Client: The target is a bacterial protein containing a plasmid pRiA4b Orf3-like domain. Its sequence is: MKTFIFRTKLLSDKKVAREIEVLENTNLYKLAGAIVDAYDFDFDHCFGFFSKITDGLCFDSERKYELFTDIPDVEQTGAGSVEKTKIGGVWRAAGDKMLFLFDYGDDWRFVVELVGFGEKRQRTKYPRLLKKVGIAPPQYEEVGEEENM

My starting minibinder, 93 residues long, is: MEEILKFLLLFLEFATEFLARNPKYRERLLMLIRFAENLIARVENGELDEEEAERYMRKIFNDVEYFFSADKSFGGDEEAREFFRALEEYFRQ

In silico complex, binder last:
Amino acid sequence: MKTFIFRTKLLSDKKVAREIEVLENTNLYKLAGAIVDAYDFDFDHCFGFFSKITDGLCFDSERKYELFTDIPDVEQTGAGSVEKTKIGGVWRAAGDKMLFLFDYGDDWRFVVELVGFGEKRQRTKYPRLLKKVGIAPPQYEEVGEEENM
Amino acid sequence: MEEILKFLLLFLEFATEFLARNPKYRERLLMLIRFAENLIARVENGELDEEEAERYMRKIFNDVEYFFSADKSFGGDEEAREFFRALEEYFRQ
């Protein structure tokens, strides 16, 4: 079974990066969780993936995938479902990138780049964290390392 | 499941007034309103169990809380404060 290798970087500080390896059958919901885990954030917020890589308005992206869209073939909005979309339908070649927006309140943004492919290793759990560069900021500064409500 | 629907519907009732007072948050808050509407539809169609619905509801309202805490005028809204107090009580149980 083929694997995908993603490099993710904080849009606000591209020195903070994580590389993760996921199975080719991974959907965008699972990929979102893997990215959030790689930065030691709790997966406790909404999110979306957007083709427009920007710190401004991304909701007008030509390709976008959102949480809580259950409408197949959403041609009017252009939004796909993160639960029904596999990573291979979004990143096709090394160098392909998407914006990952996590938390519509605090507005955490990540650049998610496909950097290569691998082969599934026997007796190995996926997702796999391959590389950790830089210190991630805390998810909740005013609460410190506090839990979800 | 009835309590989940009550929280989602109550949120939709006052979110319009909040948007009117806070146009700078419009685009992100409208996305969260749409997420709540979709979650209601999935719950009403029997597509989710209670654990899944609670998990999705928590994500939506964790994002929404930012706007309540970031805006002093919204923070003075008694309905919004009472809503989040009741929500905290619900998740503590």

Where does it sit?

Consultant: Its second and third helices lie against a site made mostly of target loops, around His45, Phe68 and Tyr104. Every structure and binding effect here is a prediction, not a measurement. Each design is built on, and compared with, the best so far: the working design.

Client: Does swapping the binder's Lys59 to Arg and Glu65 to Ile weaken binding?

Consultant: Yes, greatly, in the prediction. Lys59 hydrogen-bonds to the target's Phe43 backbone and rests against Asp44 and His45, while Glu65 has no lasting contact. The variant has no reliable placement, and neither swap can be singled out.

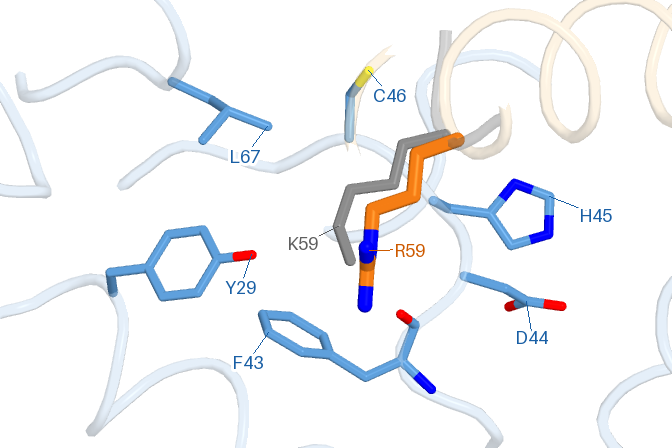
Lys59 to Arg, overlaid on the earlier pose near target Phe43, Asp44 and His45, with the old side chain gray, the new orange and target residues blue. Dashes in these pictures mark polar contacts in a single prediction; the description keeps to bonds found in a majority of the models.

Client: Is the interaction likely to be reinforced by Glu27 to Gln with Tyr56 to Thr?

Consultant: No, likely badly undermined. Glu27 touches the target's Phe59; Tyr56 lies against its Tyr29 and Phe68 and hydrogen-bonds to Glu83. Threonine probably lacks that reach, but no credible pose emerges, and either swap could be responsible.

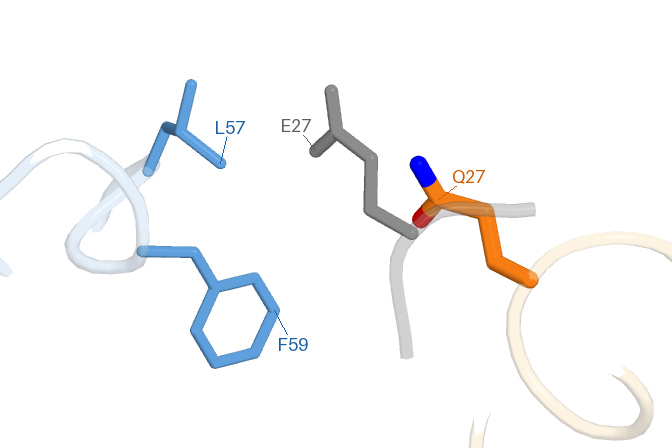
Glu27 to Gln, overlaid on the earlier pose beside target Leu57 and Phe59.

Client: Does Asn62 to Lys outperform the working design?

Consultant: No, it is predicted to underperform. Lysine still touches the target's Asp44 and His45 but loses asparagine's hydrogen bond to the Asp44 backbone. A short amide seems to suit this spot better.

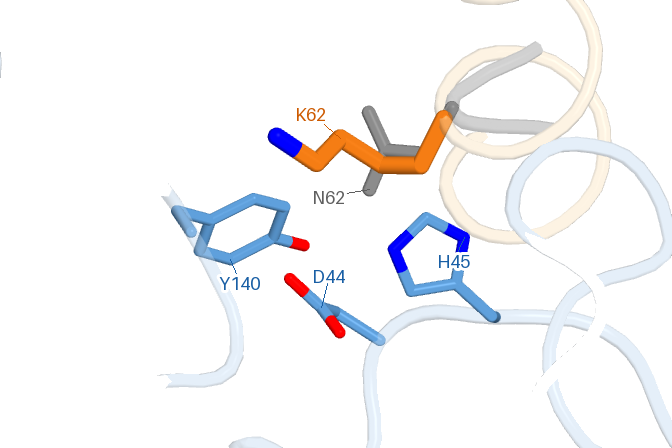
Asn62 to Lys beside target Asp44 and His45.

Client: Would Asp63 to Lys outcompete the working design?

Consultant: No, it would plausibly lose by a wide margin. Asp63 sits near the target's like-charged Asp103, but hydrogen-bonds to His45 and the backbones of Cys46 and Tyr104. Lysine presumably cannot accept those bonds, and its pose is uncertain.

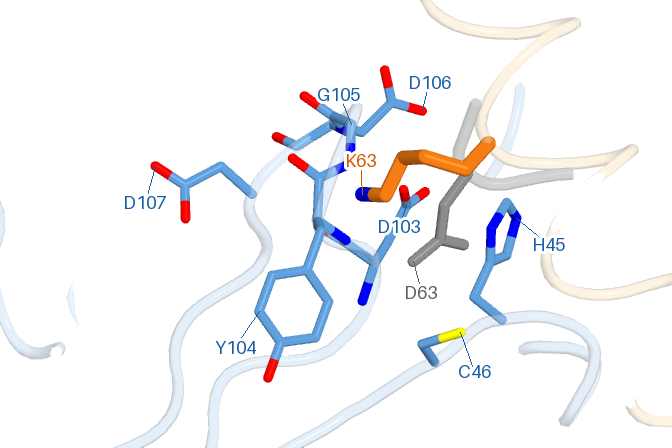
Asp63 to Lys, overlaid on the earlier pose among target His45, Cys46, Asp103 and Tyr104.

Client: Would you expect Arg28 to Leu to loosen the hold?

Consultant: Yes, I expect it loosens sharply. Arg28 leans on the target's Phe59 and hydrogen-bonds to the backbone of Tyr104 and Gly105. Leucine's side chain cannot donate hydrogen bonds, which may explain why it finds no convincing pose.

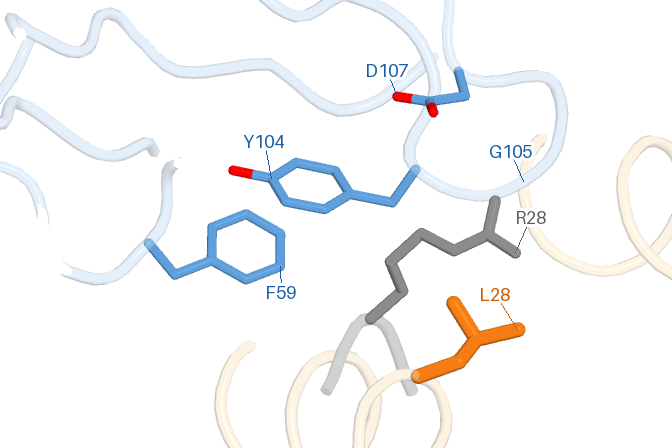
Arg28 to Leu, overlaid on the earlier pose near target Phe59, Tyr104 and Gly105.

Client: How does predicted affinity change with Met31 to Ser plus Lys59 to Trp?

Consultant: It rises, and this becomes the working design. Ser31 gives up methionine's contact with the target's Phe59, keeps Tyr104 and hydrogen-bonds to Glu66. Trp59 retains lysine's contacts and extends to the target's Tyr29 and Leu67. Its broad ring plausibly fills that partly hydrophobic patch, though the credit cannot be divided.

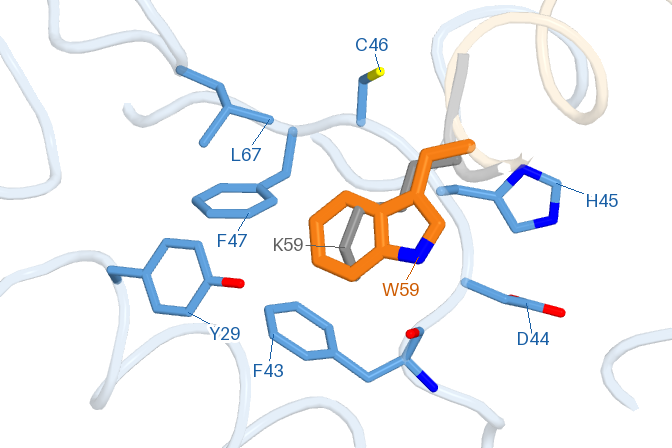
Lys59 to Trp among target Tyr29, Phe43, His45 and Leu67.

Client: Does Glu37 to Lys make a weaker binder?

Consultant: No, predicted binding is essentially unchanged, so Glu37 stays. Glutamate grazes the target's Val74, and lysine settles more closely against it. This edge position apparently tolerates either charge.

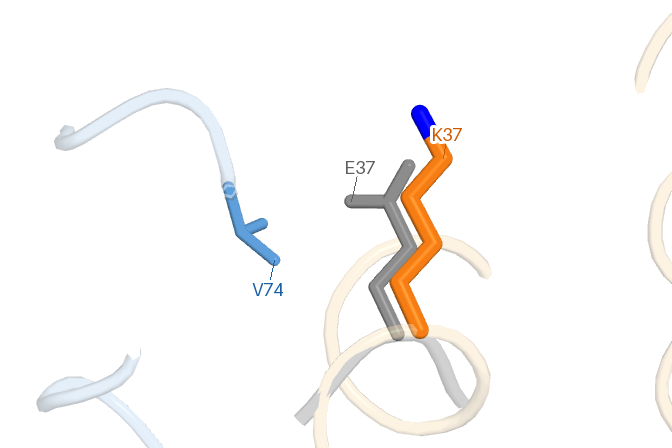
Glu37 to Lys beside target Val74.

Client: Is Phe67 to Gln likely to reinforce the interaction?

Consultant: No, likely to undermine it. The phenyl ring covers the target's Gly105, whereas glutamine only brushes Tyr104 and Gly105, and the binder's Tyr66 loses Gly105 too. Glycine leaves backbone exposed, which a nonpolar side chain may cover better.

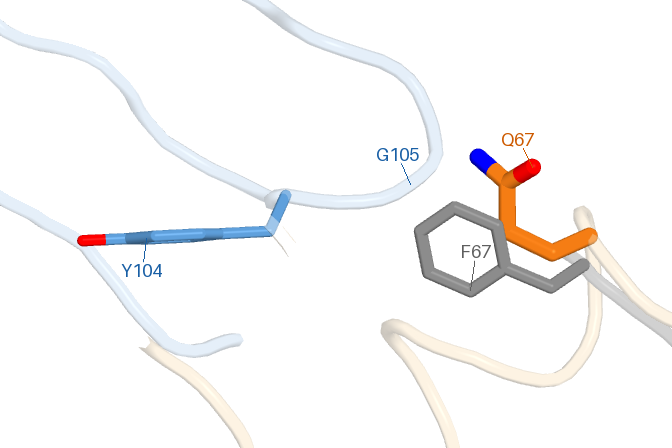
Phe67 to Gln beside target Tyr104 and Gly105.

Client: Does Arg34 to Lys with Phe35 to Pro beat the working design?

Consultant: No, it is predicted to fall far short. Position 34 trades the target's Thr77 for a salt bridge to Asp70. Phe35 nestles against the target's Cys46, Glu66, Leu67 and Tyr104; proline reaches only Phe68 and may distort the helix. I suspect proline, but the swaps come together.

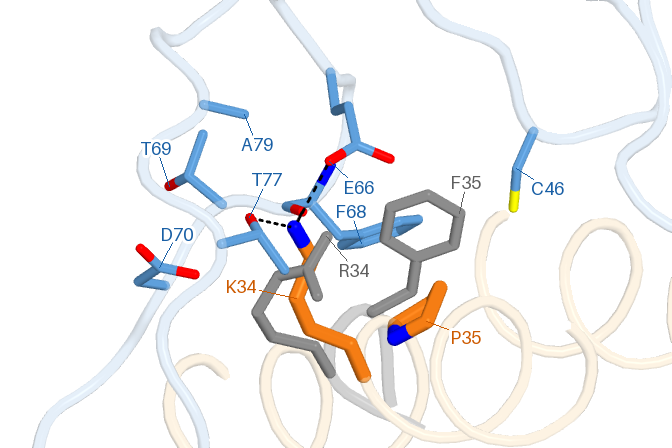
Arg34 to Lys and Phe35 to Pro near target Cys46, Phe68, Asp70 and Thr77.

Client: Would Asn38 to Ala outcompete the working design?

Consultant: Yes, plausibly, and it becomes the working design. Asparagine hydrogen-bonds to the target's Phe68 backbone and touches Ile71 and Val74; alanine just rests on Phe68. Lost contacts don't explain a gain, but alanine favors helices and may fit this hydrophobic surface more comfortably.

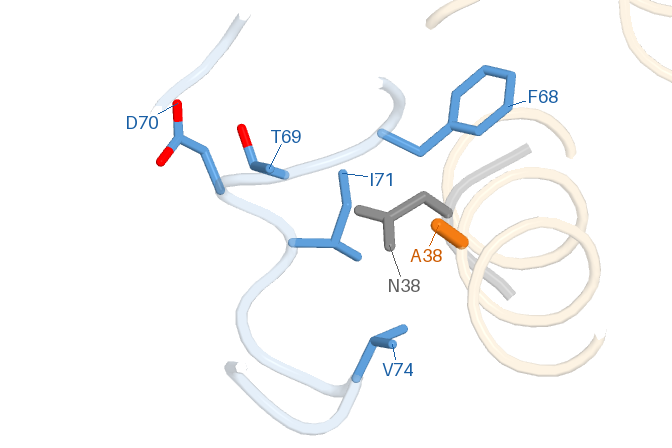
Asn38 to Ala beside target Phe68, Ile71 and Val74.

Client: Would you expect Phe67 to Leu to loosen the hold?

Consultant: No, the predicted hold is about the same, so Phe67 stays. Leucine lets go of the target's Tyr104 but still covers Gly105. Set beside glutamine, this suggests nonpolar bulk matters more than aromaticity.

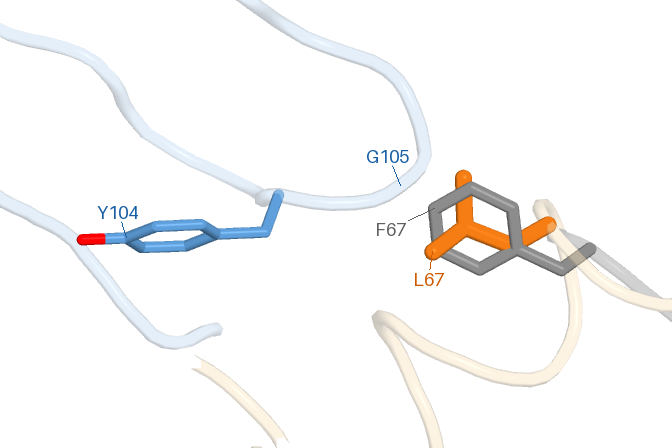
Phe67 to Leu beside target Tyr104 and Gly105.

Client: What happens to predicted affinity with Arg42 to Gly?

Consultant: It rises, so the working design takes this swap. Arginine contacts the target's Phe68 and Ile71 and forms a salt bridge with Glu83. Glycine scarcely reaches Ile71, while the binder's Glu47 now meets the target's Pro72. Removing bulk may let the loops settle together, though the contacts leave the cause unclear.

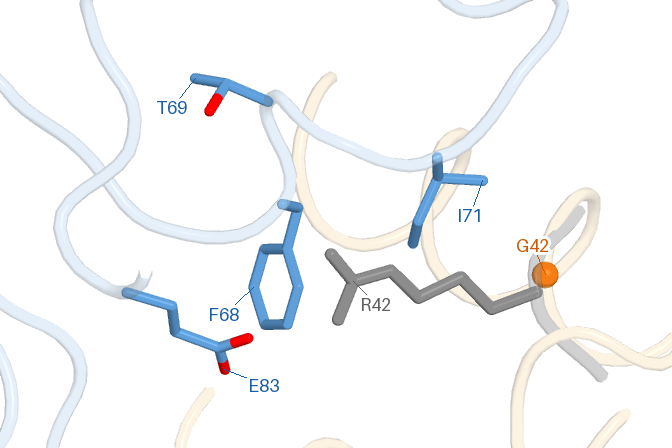
Arg42 to Gly near target Phe68, Ile71 and Glu83.

Client: Does Asp63 to Leu weaken binding?

Consultant: Yes, it is predicted to be much weaker, with no dependable pose. Like lysine, leucine removes the negative charge near the target's Asp103 but cannot accept hydrogen bonds. Aspartate's bonds to His45, Cys46 and Tyr104 appear to outweigh any repulsion.

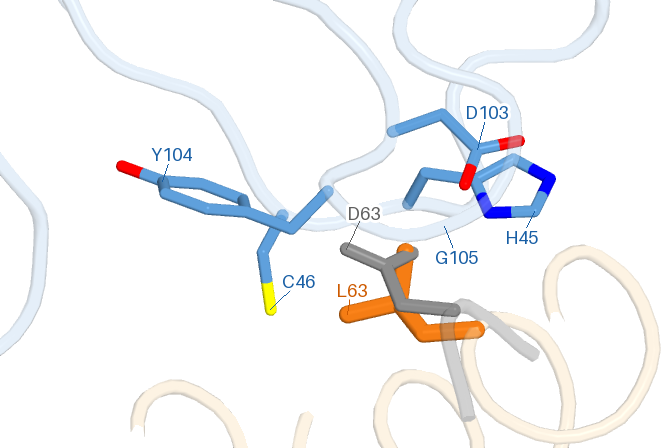
Asp63 to Leu, overlaid on the earlier pose among target His45, Cys46, Asp103 and Tyr104.

Client: Is Ile33 to Arg likely to reinforce the interaction?

Consultant: No, it likely undermines it. Neither side chain keeps contact with the target, so the interface offers no clear explanation. Arginine might disturb the binder's own packing.

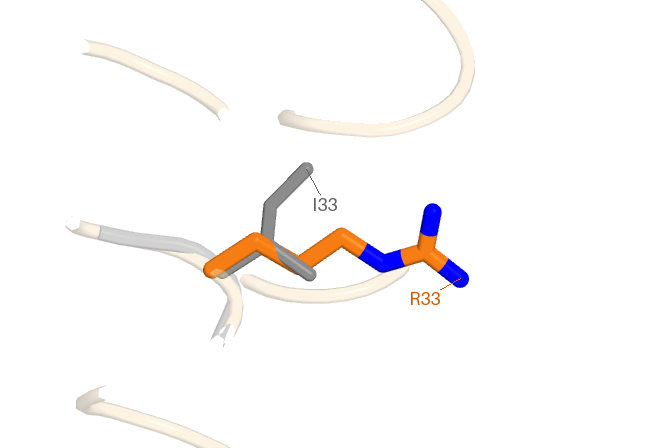
Ile33 to Arg, with no target residue close enough to draw.

Client: Does Gly42 to Asn with Trp59 to Ser outperform the working design?

Consultant: No, its predicted binding is far poorer. Asn42, much like glycine, only skims the target. Trp59 spans the target's Tyr29, Phe43 through Phe47, and Leu67, while serine keeps just His45. That emptied patch is the likelier cause, although neither swap is isolated.

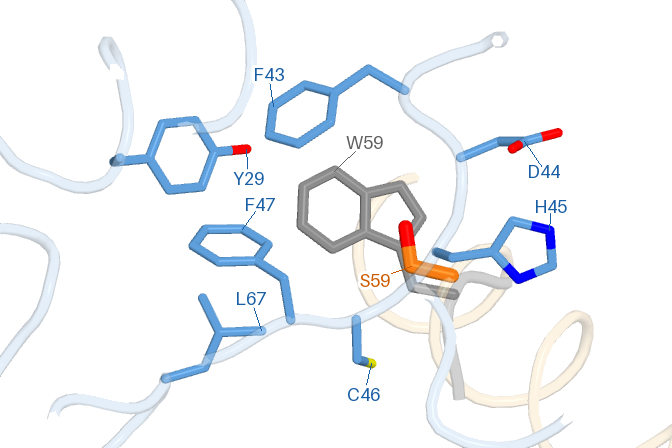
Trp59 to Ser among target Tyr29, Phe43, His45, Phe47 and Leu67.

Client: Would swapping the binder's own Phe68 to Lys outcompete the working design?

Consultant: Plausibly not; they look evenly matched, so phenylalanine stays. Neither residue engages the target steadily, which may be why the swap matters little.

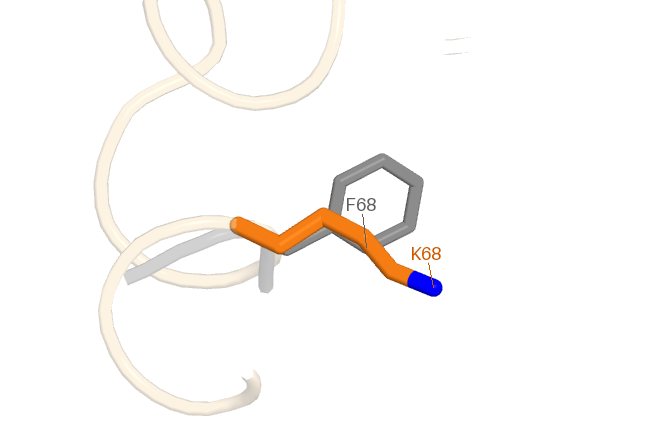
Binder Phe68 to Lys, with no target residue close enough to draw.

Client: Would you expect Phe35 to Leu to loosen the hold?

Consultant: Yes, I expect it loosens. Leucine keeps the target's Cys46 and Phe68 and adds Leu67, but loses Tyr104. The larger ring seems better able to bridge the target's Phe68 and Tyr104.

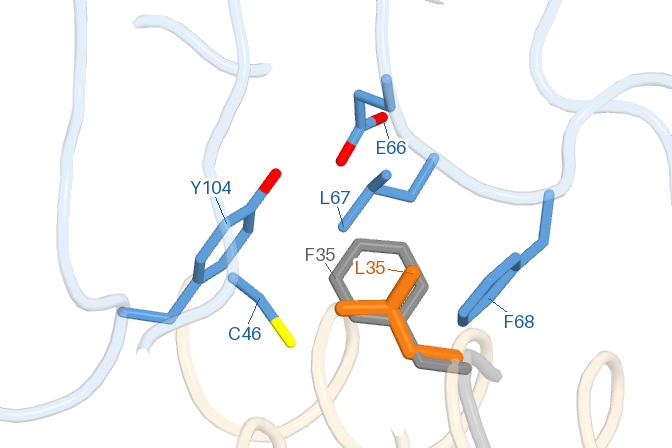
Phe35 to Leu among target Cys46, Leu67, Phe68 and Tyr104.

Client: And predicted affinity with Leu48 to Tyr?

Consultant: It holds steady, so Leu48 stays. From a binder loop, tyrosine presses on the target's Ile71, which leucine hardly reaches. Meanwhile the binder's Tyr56 loses the target's Tyr29, perhaps cancelling the gain.

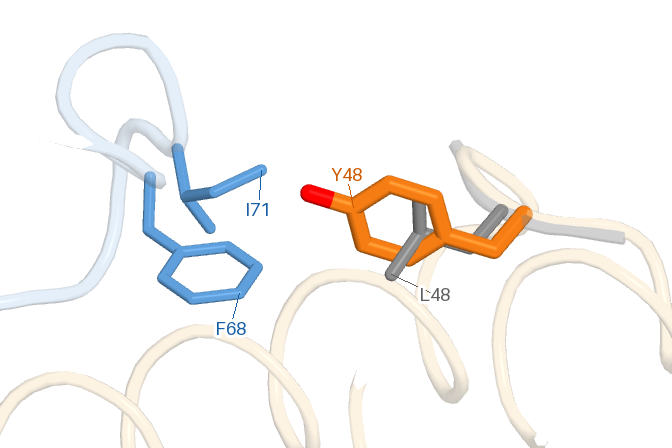
Leu48 to Tyr near target Phe68 and Ile71.

Client: Which design is best overall?

Consultant: The one carrying Met31 to Ser, Asn38 to Ala, Arg42 to Gly and Lys59 to Trp. It is predicted to bind far better than the start, with a confidently modelled interface. Its sequence is: MEEILKFLLLFLEFATEFLARNPKYRERLLSLIRFAEALIAGVENGELDEEEAERYMRWIFNDVEYFFSADKSFGGDEEAREFFRALEEYFRQ

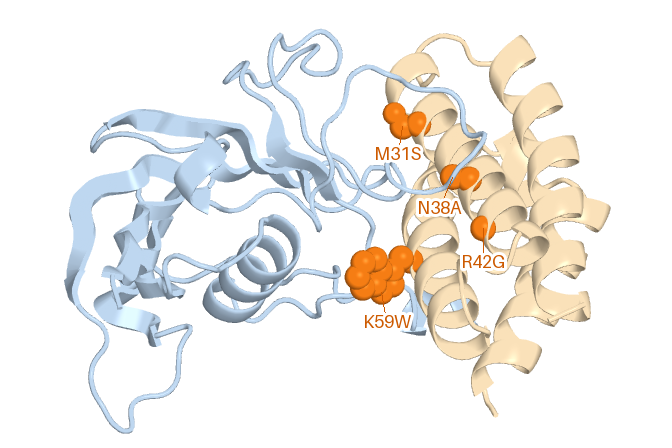
The final complex, with the target pale blue, the binder pale orange and side chains that differ from the start as orange spheres.

Client: So what does this target want from a binder?

Consultant: The predictions favor hydrogen bonds to its loop backbones, from the binder's Arg28, Asn62 and Asp63. Around these they favor nonpolar cover: Phe35 between the target's Phe68 and Tyr104, and phenylalanine or leucine at binder position 67 over the target's Gly105. The binder's Trp59 and Tyr56 beside the target's Tyr29 also look valuable, though that evidence comes from paired swaps, as it does for Ser31. Small residues suit binder positions 38 and 42.

They argue against trading those backbone bonds for charge or hydrophobicity, shrinking the binder's Phe35, or putting glutamine at its position 67 or arginine at 33.